# Mutating a minibinder against a Bacillales HMA domain-containing protein

A loop tryptophan is the most distinctive residue of the binding site on this target, an HMA domain-containing protein from Bacillales. The site also holds several aspartates, two alanines and an arginine.

Target sequence: MITRTVSIENMDQTDEEKLSKALYDIWGVRKIKVNSMSGEAVISFDEDAASFMDFEQAIKDCGYNILSSDE

Starting minibinder, 89 residues: PSGKAALKEAKKRYKKFGLSKKEQKAVELALEELDRNGAVVSEDQLYQIMANGMEKVFGPPKSKNPYPKFPSNMQKMYELLLRLIVYNQ

Folding the sequences together gives this model.
């Protein structure tokens, strides 16, 4: 299991549910925490089933811009 | 239109996808189930066959969506199977 944090531009409260639903739609996801106040999504996943790039692409496909990922 | 020919082609091509051992096992389970169905399946049936293989290897999906997304290499494999078996391309 791997946990990564991504910073997302211009996210508000209505985006939390949309983004969480999209990220949970990826096979191998374990836990998603989306916080519009900080503009961050914390993504835990099974690295045997998925890669972080799968989640990054899903964020981009929803129309969001990624500012940075995990430090 | 021959489902067996499409299945044989799929078995040949999936080895080029760079699949992990677990991903390969999931695909092999799906191909075995397709073989039992004569490889004449709807799009919905094909998805379920792939999902069954994924579930046996990686566990069930967390999504409430009836069609959760497969990870990148498995999604490419699903799209190949759609093209060869369901759309006969």
């Amino acid at each position: 299991m791997i946990t990564r944090t991504v910073s997302i531009e211009n996210m508000d409260q209505t985006d939390e549910e949309k983004l969480s639903k999209a990220l949970y739609d990826i096979w191998g996801v374990r836990k998603i925490k989306v916080n519009s106040m900080s503009g961050e999504a914390v993504i835990s996943f099974d690295e045997d089933a998925a890669s972080f790039m799968d989640f990054e692409q899903a964020i981009k496909d929803c129309g969001y811009n990624i500012l940075s990922s995990d430090e | 239109p021959s489902g067996k020919a499409a299945l044989k082609e799929a078995k040949k091509r999936y080895k080029k996808f760079g699949l992990s051992k677990k991903e390969q096992k999931a695909v092999e389970l799906a191909l075995e189930e397709l073989d039992r169905n004569g490889a004449v399946v709807s799009e919905d049936q094909l998805y379920q066959i792939m999902a069954n293989g994924m579930e046996k290897v990686f566990g069930p999906p967390k999504s409430k969506n009836p069609y959760p997304k497969f990870p990148s290499n498995m999604q490419k494999m699903y799209e190949l199977l759609l093209r060869l078996i369901v759309y006969n391309q």

All structures and effects on binding here are computed rather than measured, so they may be mistaken. Each mutant of the binder is made from, and compared with, the best design so far.

Mutant 1. The mutation p.Phe58Arg replaces a ring in the binder's helix 3 that rests against target Asp48 and Ala49. Predicted affinity decreases. No reliable binding pose emerges, which suggests that a positive charge near the aspartate cannot make up for the lost aromatic packing.

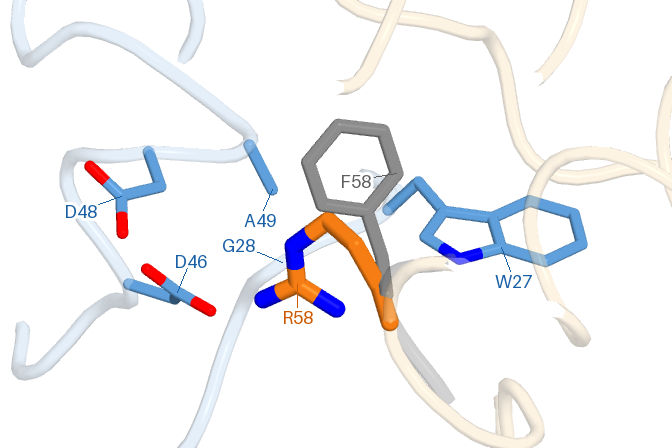
The p.Phe58Arg mutant laid onto the earlier pose, with the old side chain gray, the new one orange, and target Trp27, Gly28, Asp46, Asp48 and Ala49 blue. Here and below, any dashes link polar atoms that lie close in one sampled model; a bond that most other predictions lack is treated as absent in the text.

Mutant 2. In helix 1, p.Gly3Ala adds a methyl group to a residue that has no lasting contact with the target. It is predicted to be tolerated, with about the same affinity, and is not kept. The alanine also stays clear of the target, and new packing between binder Glu55 and target Trp27 brings no evident benefit.

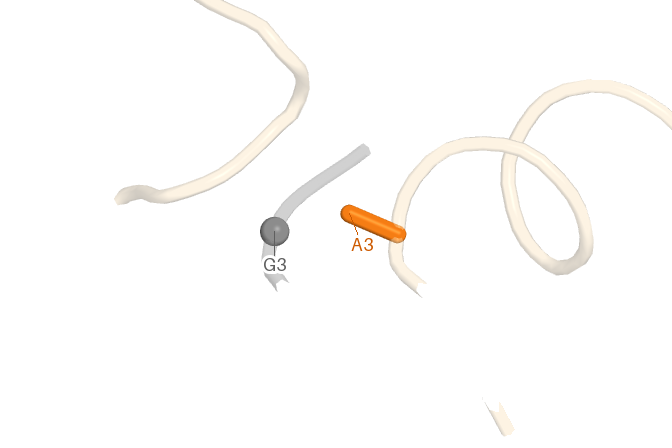
The site of p.Gly3Ala, with no target residue close enough to draw.

Mutant 3. Here p.Ala51Met in helix 3 accompanies p.Pro68Met in the long loop that follows. Both original residues lie against target Trp27, and the proline also meets target Asp25. The pair is predicted to be damaging. The binder can no longer be placed with confidence, perhaps because longer side chains crowd the tryptophan or because the loop loses the proline's rigidity.

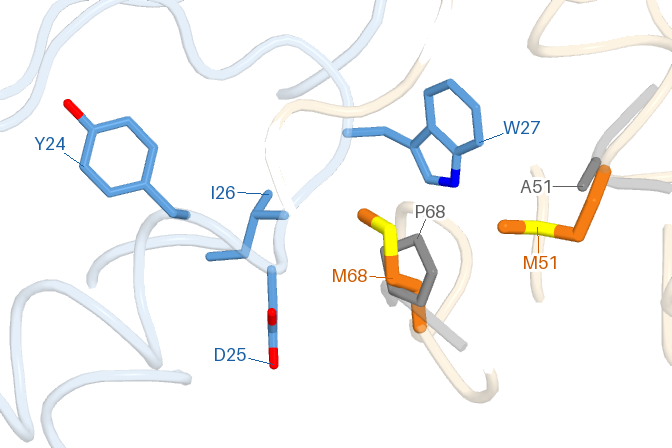
Mutations p.Ala51Met and p.Pro68Met with target Tyr24, Asp25, Ile26 and Trp27.

Mutant 4. The mutation p.Tyr47Lys alters a helix 3 residue that grazes target Trp27, while p.Ser63Asp replaces a loop serine that touches and hydrogen-bonds to target Asp25. Together they decrease predicted affinity. The modelled complex is uncertain. Repulsion between the two aspartates is plausible, though either mutation could be responsible.

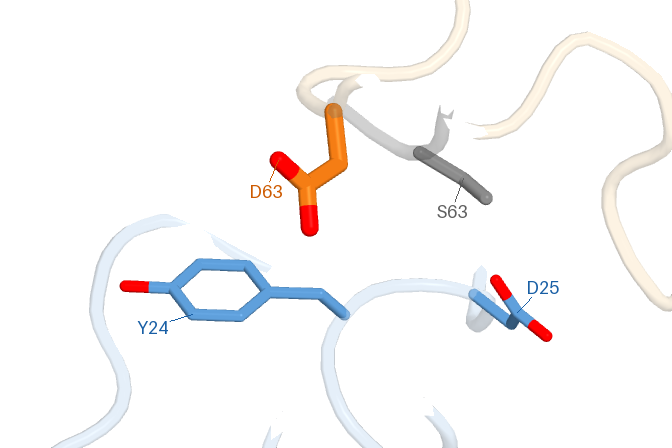
Close-up of p.Ser63Asp with target Tyr24 and Asp25.

Mutant 5. With p.Phe58Trp, a larger aromatic group takes the place of the ring on target Asp48 and Ala49. The exchange is predicted to be damaging. It yields no dependable pose. Since arginine also fares poorly here, the site probably suits the particular size and shape of phenylalanine.

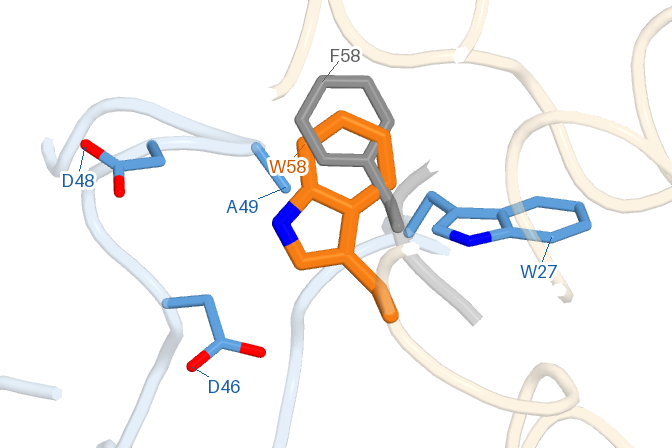
Close-up of p.Phe58Trp with target Trp27, Asp46, Asp48 and Ala49.

Mutant 6. The loop mutation p.Asn65His replaces an amide that hydrogen-bonds to target Asp25. Predicted affinity is essentially unchanged, and the mutation is not carried forward. Histidine keeps the bond and adds packing against the same aspartate, so one polar group seems simply to stand in for another.

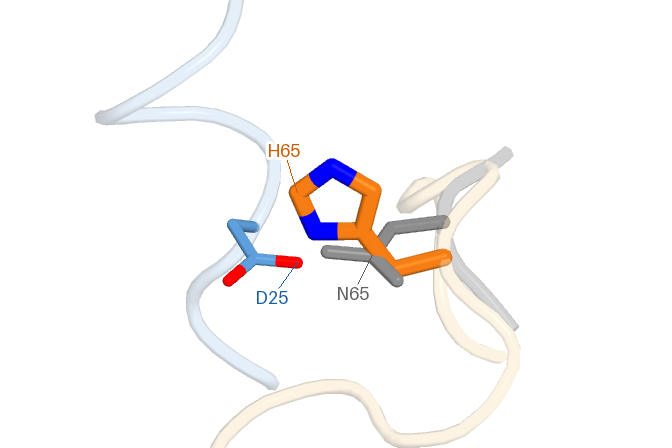
Mutation p.Asn65His beside target Asp25.

Mutant 7. Two loop mutations come together, p.Lys62Pro and p.Pro68Lys. The original lysine lies along target Val29 and Arg30, and the original proline against target Asp25 and Trp27. Predicted affinity decreases. The new contacts are too uncertain to read, but shifting a proline within the loop may disturb its backbone shape.

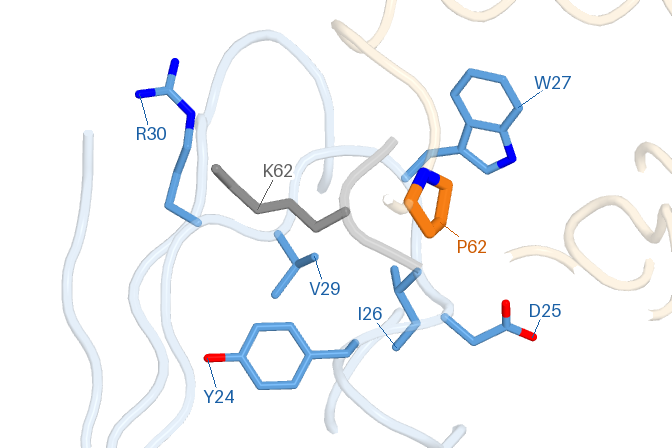
Close-up of p.Lys62Pro with target Tyr24, Asp25, Trp27, Val29 and Arg30.

Mutant 8. The mutation p.Lys69Glu reverses the charge of a loop residue whose backbone hydrogen-bonds to the backbone of target Asp25 and Trp27. This is predicted to be damaging. No clear pose remains. Those bonds do not require a lysine side chain, so the likelier cause is repulsion from the nearby target Asp25 and Asp61.

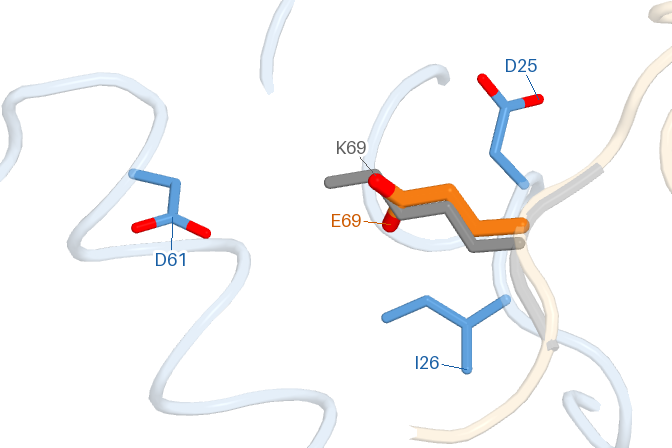
Mutation p.Lys69Glu with target Asp25, Ile26 and Asp61.

Mutant 9. The pair p.Asn65Arg and p.Pro68Arg replaces the loop asparagine bonded to target Asp25 and the proline touching target Asp25 and Trp27. Computed affinity decreases. The binder has no settled placement, so positive charge near the aspartate is apparently not enough. All three mutants lacking binder Pro68 lose ground, which hints at a structural role, although none isolates it.

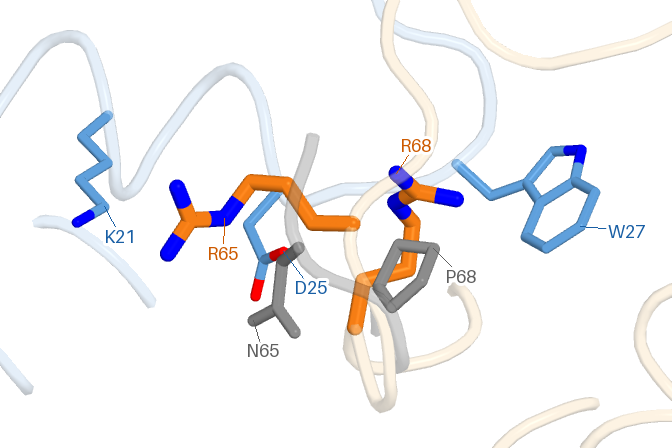
Mutations p.Asn65Arg and p.Pro68Arg laid onto the earlier pose, with target Lys21, Asp25 and Trp27.

Mutant 10. The mutation p.Asn65Ser shortens the loop residue bonded to target Asp25, and p.Ser72Ala changes a helix 4 serine that bonds to target Asp54 through both backbone and side chain. Predicted affinity increases greatly, and both mutations enter the best design so far. Binder Ser65 only brushes target Asp25, against which binder Lys69 now packs, while the new alanine retains the backbone bond to target Asp54. With two side-chain hydrogen bonds lost, the contacts do not explain the gain. Alanine may steady the helix, but neither mutation can be credited alone.

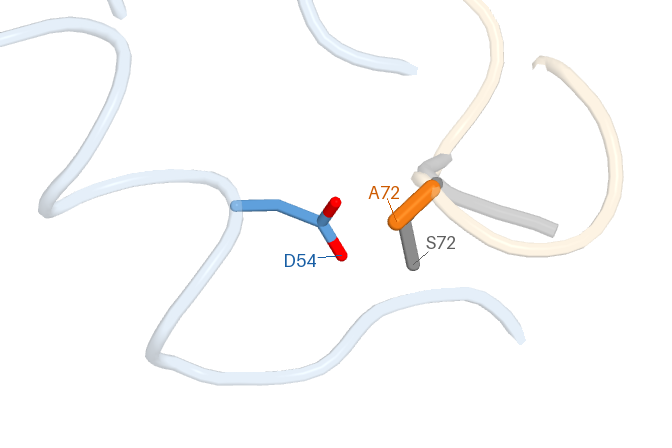
Close-up of p.Ser72Ala with target Asp54.

Mutant 11. Just after helix 3, p.Gly59Tyr replaces a glycine whose backbone hydrogen-bonds to target Trp27. It is predicted to be severely damaging. No trustworthy pose is found. Glycine allows backbone angles that other residues disfavor, and this turn may need that freedom or lack room for a ring.

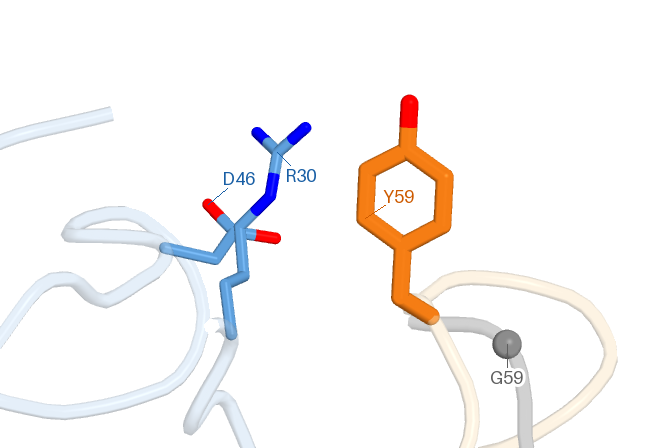
Mutation p.Gly59Tyr with target Arg30 and Asp46.

Mutant 12. The mutation p.Lys62Glu reverses the charge of the loop residue lying along target Val29 and Arg30. It is predicted to be advantageous and is carried forward. Glutamate keeps the valine contact but does not pack against the arginine. No salt bridge appears, so the benefit probably comes from relieving repulsion between positive charges.

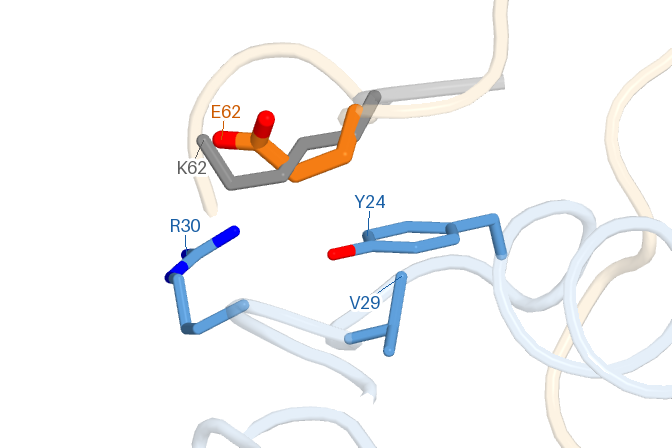
Close-up of p.Lys62Glu with target Tyr24, Val29 and Arg30.

Mutant 13. Here p.Arg13Asn, at a helix 1 position with no persistent target contact, joins p.Ser63Glu, at the serine bonded to target Asp25. Predicted affinity decreases sharply. The pose becomes unreliable. An acid facing the target aspartate is the more obvious suspect, though the helix 1 mutation may contribute.

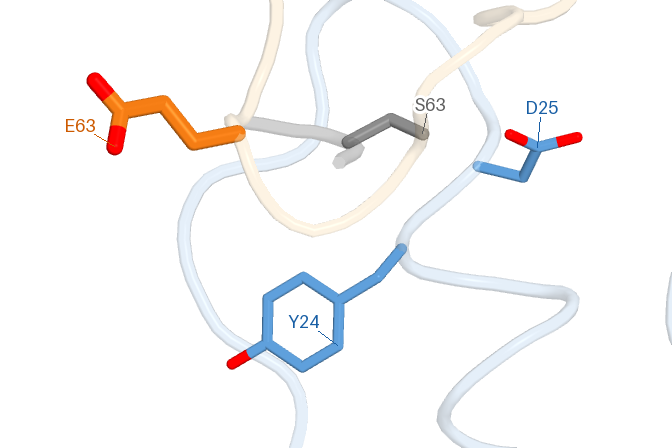
Mutation p.Ser63Glu laid onto the earlier pose, with target Tyr24 and Asp25.

Mutant 14. On its own, p.Ser63Asn swaps the hydroxyl that bonds to target Asp25 for a neutral amide. The result is a large decrease in predicted affinity. Asparagine still touches the aspartate but makes no hydrogen bond to it. Binder Ser65 takes up such a bond, while binder Gly59 loses its own to target Trp27, suggesting that even a modestly larger side chain unsettles the loop.

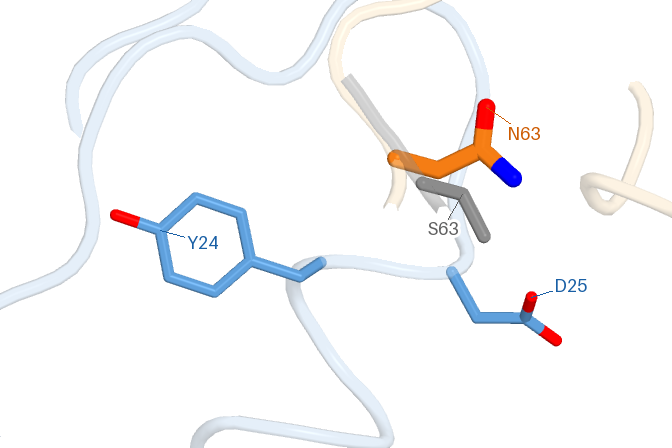
Mutation p.Ser63Asn beside target Tyr24 and Asp25.

Mutant 15. The mutation p.Ser63Leu puts a hydrophobic side chain in place of the same partner of target Asp25. It is predicted to be highly damaging. The leucine rests instead on target Tyr24, as does binder Glu62, and binder Ser65 again bonds to the aspartate. These additions apparently cannot replace the original serine's hydrogen bond and close fit.

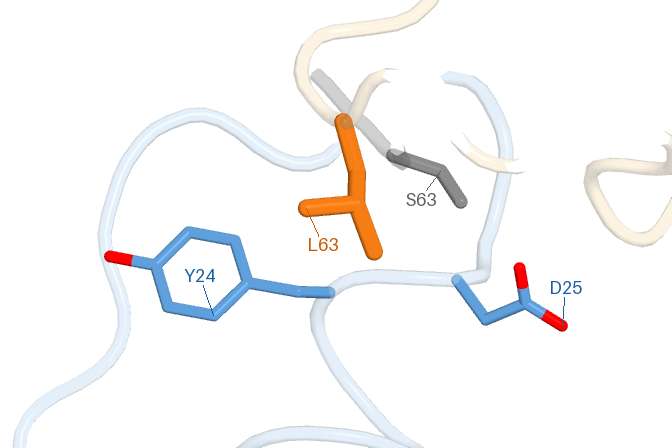
Close-up of p.Ser63Leu with target Tyr24 and Asp25.

Mutant 16. With p.Glu62Arg, the loop residue touching target Val29 becomes positive again. Predicted affinity decreases. The arginine hydrogen-bonds to that valine's backbone and packs against both it and target Arg30, and binder Lys69 gains a salt bridge to target Asp61. However, the two arginines sit close together, and their repulsion probably outweighs the added contacts, consistent with glutamate also outperforming lysine here.

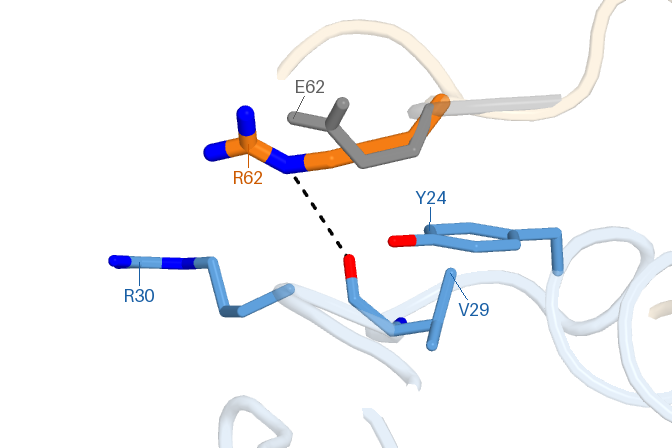
Mutation p.Glu62Arg with target Tyr24, Val29 and Arg30.

Mutant 17. In helix 2, p.Glu23Gln neutralizes a residue with no stable target contact. Predicted affinity increases, making this the best design so far. Glutamine hydrogen-bonds to the backbone of target Ala49, and binder Ser20 now touches target Asp48 and bonds to its backbone. Target Trp27 gains a hydrogen bond with binder Tyr47 and loses the one with binder Gly59, while binder Pro71 loses contact with target Ala49. The amide probably helps by supplying a hydrogen-bond donor and removing a negative charge near target Asp48.

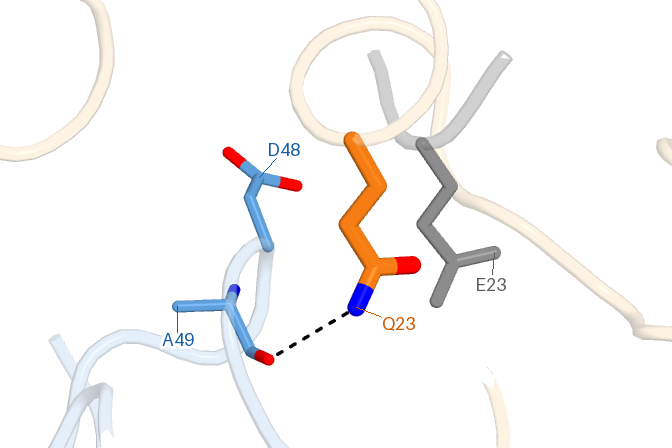
Close-up of p.Glu23Gln with target Asp48 and Ala49.

Mutant 18. The mutation p.Ser63Ile introduces a branched, nonpolar side chain where serine bonds to target Asp25. A steep decrease in predicted affinity follows. Isoleucine contacts target Tyr24 instead, and binder Tyr47 loses its bond to target Trp27. As with leucine, hydrophobic contact seems a poor substitute for the small hydroxyl.

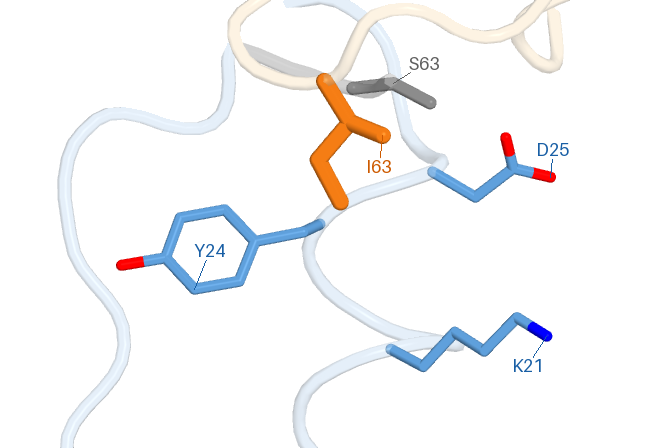
Mutation p.Ser63Ile with target Lys21, Tyr24 and Asp25.

The best design overall is mutant 17, which carries p.Glu23Gln, p.Lys62Glu, p.Asn65Ser and p.Ser72Ala. Its predicted affinity is far above that of the starting design, and its interface is modelled with confidence.

Final sequence: PSGKAALKEAKKRYKKFGLSKKQQKAVELALEELDRNGAVVSEDQLYQIMANGMEKVFGPPESKSPYPKFPANMQKMYELLLRLIVYNQ

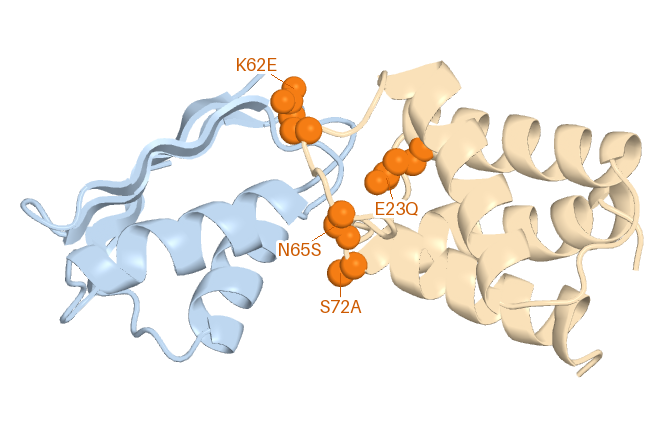
The whole final complex, with the target pale blue, the binder pale orange and the side chains that differ from the start shown as orange spheres.

The predictions favor a binder that surrounds target Trp27 with nonpolar side chains. Binder Ala51, Met54, Pro61, Pro68, Phe70 and Pro71 provide these, while binder Tyr47 and the backbone of binder Lys69 add hydrogen bonds. Most of these roles are read from the model rather than from single mutations. Nearby, binder position 58 favors phenylalanine over arginine or tryptophan against target Asp48 and Ala49, and position 59 favors glycine over tyrosine.

Around that core, the predictions favor closely fitted polar groups. Binder position 63 does best with serine bonded to target Asp25, and position 62 with glutamate near target Val29 and Arg30. A neutral glutamine at binder position 23 reaches the backbone of target Ala49, beside the contacts of binder Ser20 and Lys22 with target Asp48. Binder Ser65 and Ala72 are favored as a pair, with the alanine's backbone bonded to target Asp54.

The changes to avoid in the binder, by these predictions, are larger side chains at positions 59 and 63, a positive charge at 62, a negative charge at 69 and, less certainly, loss of the proline at 68.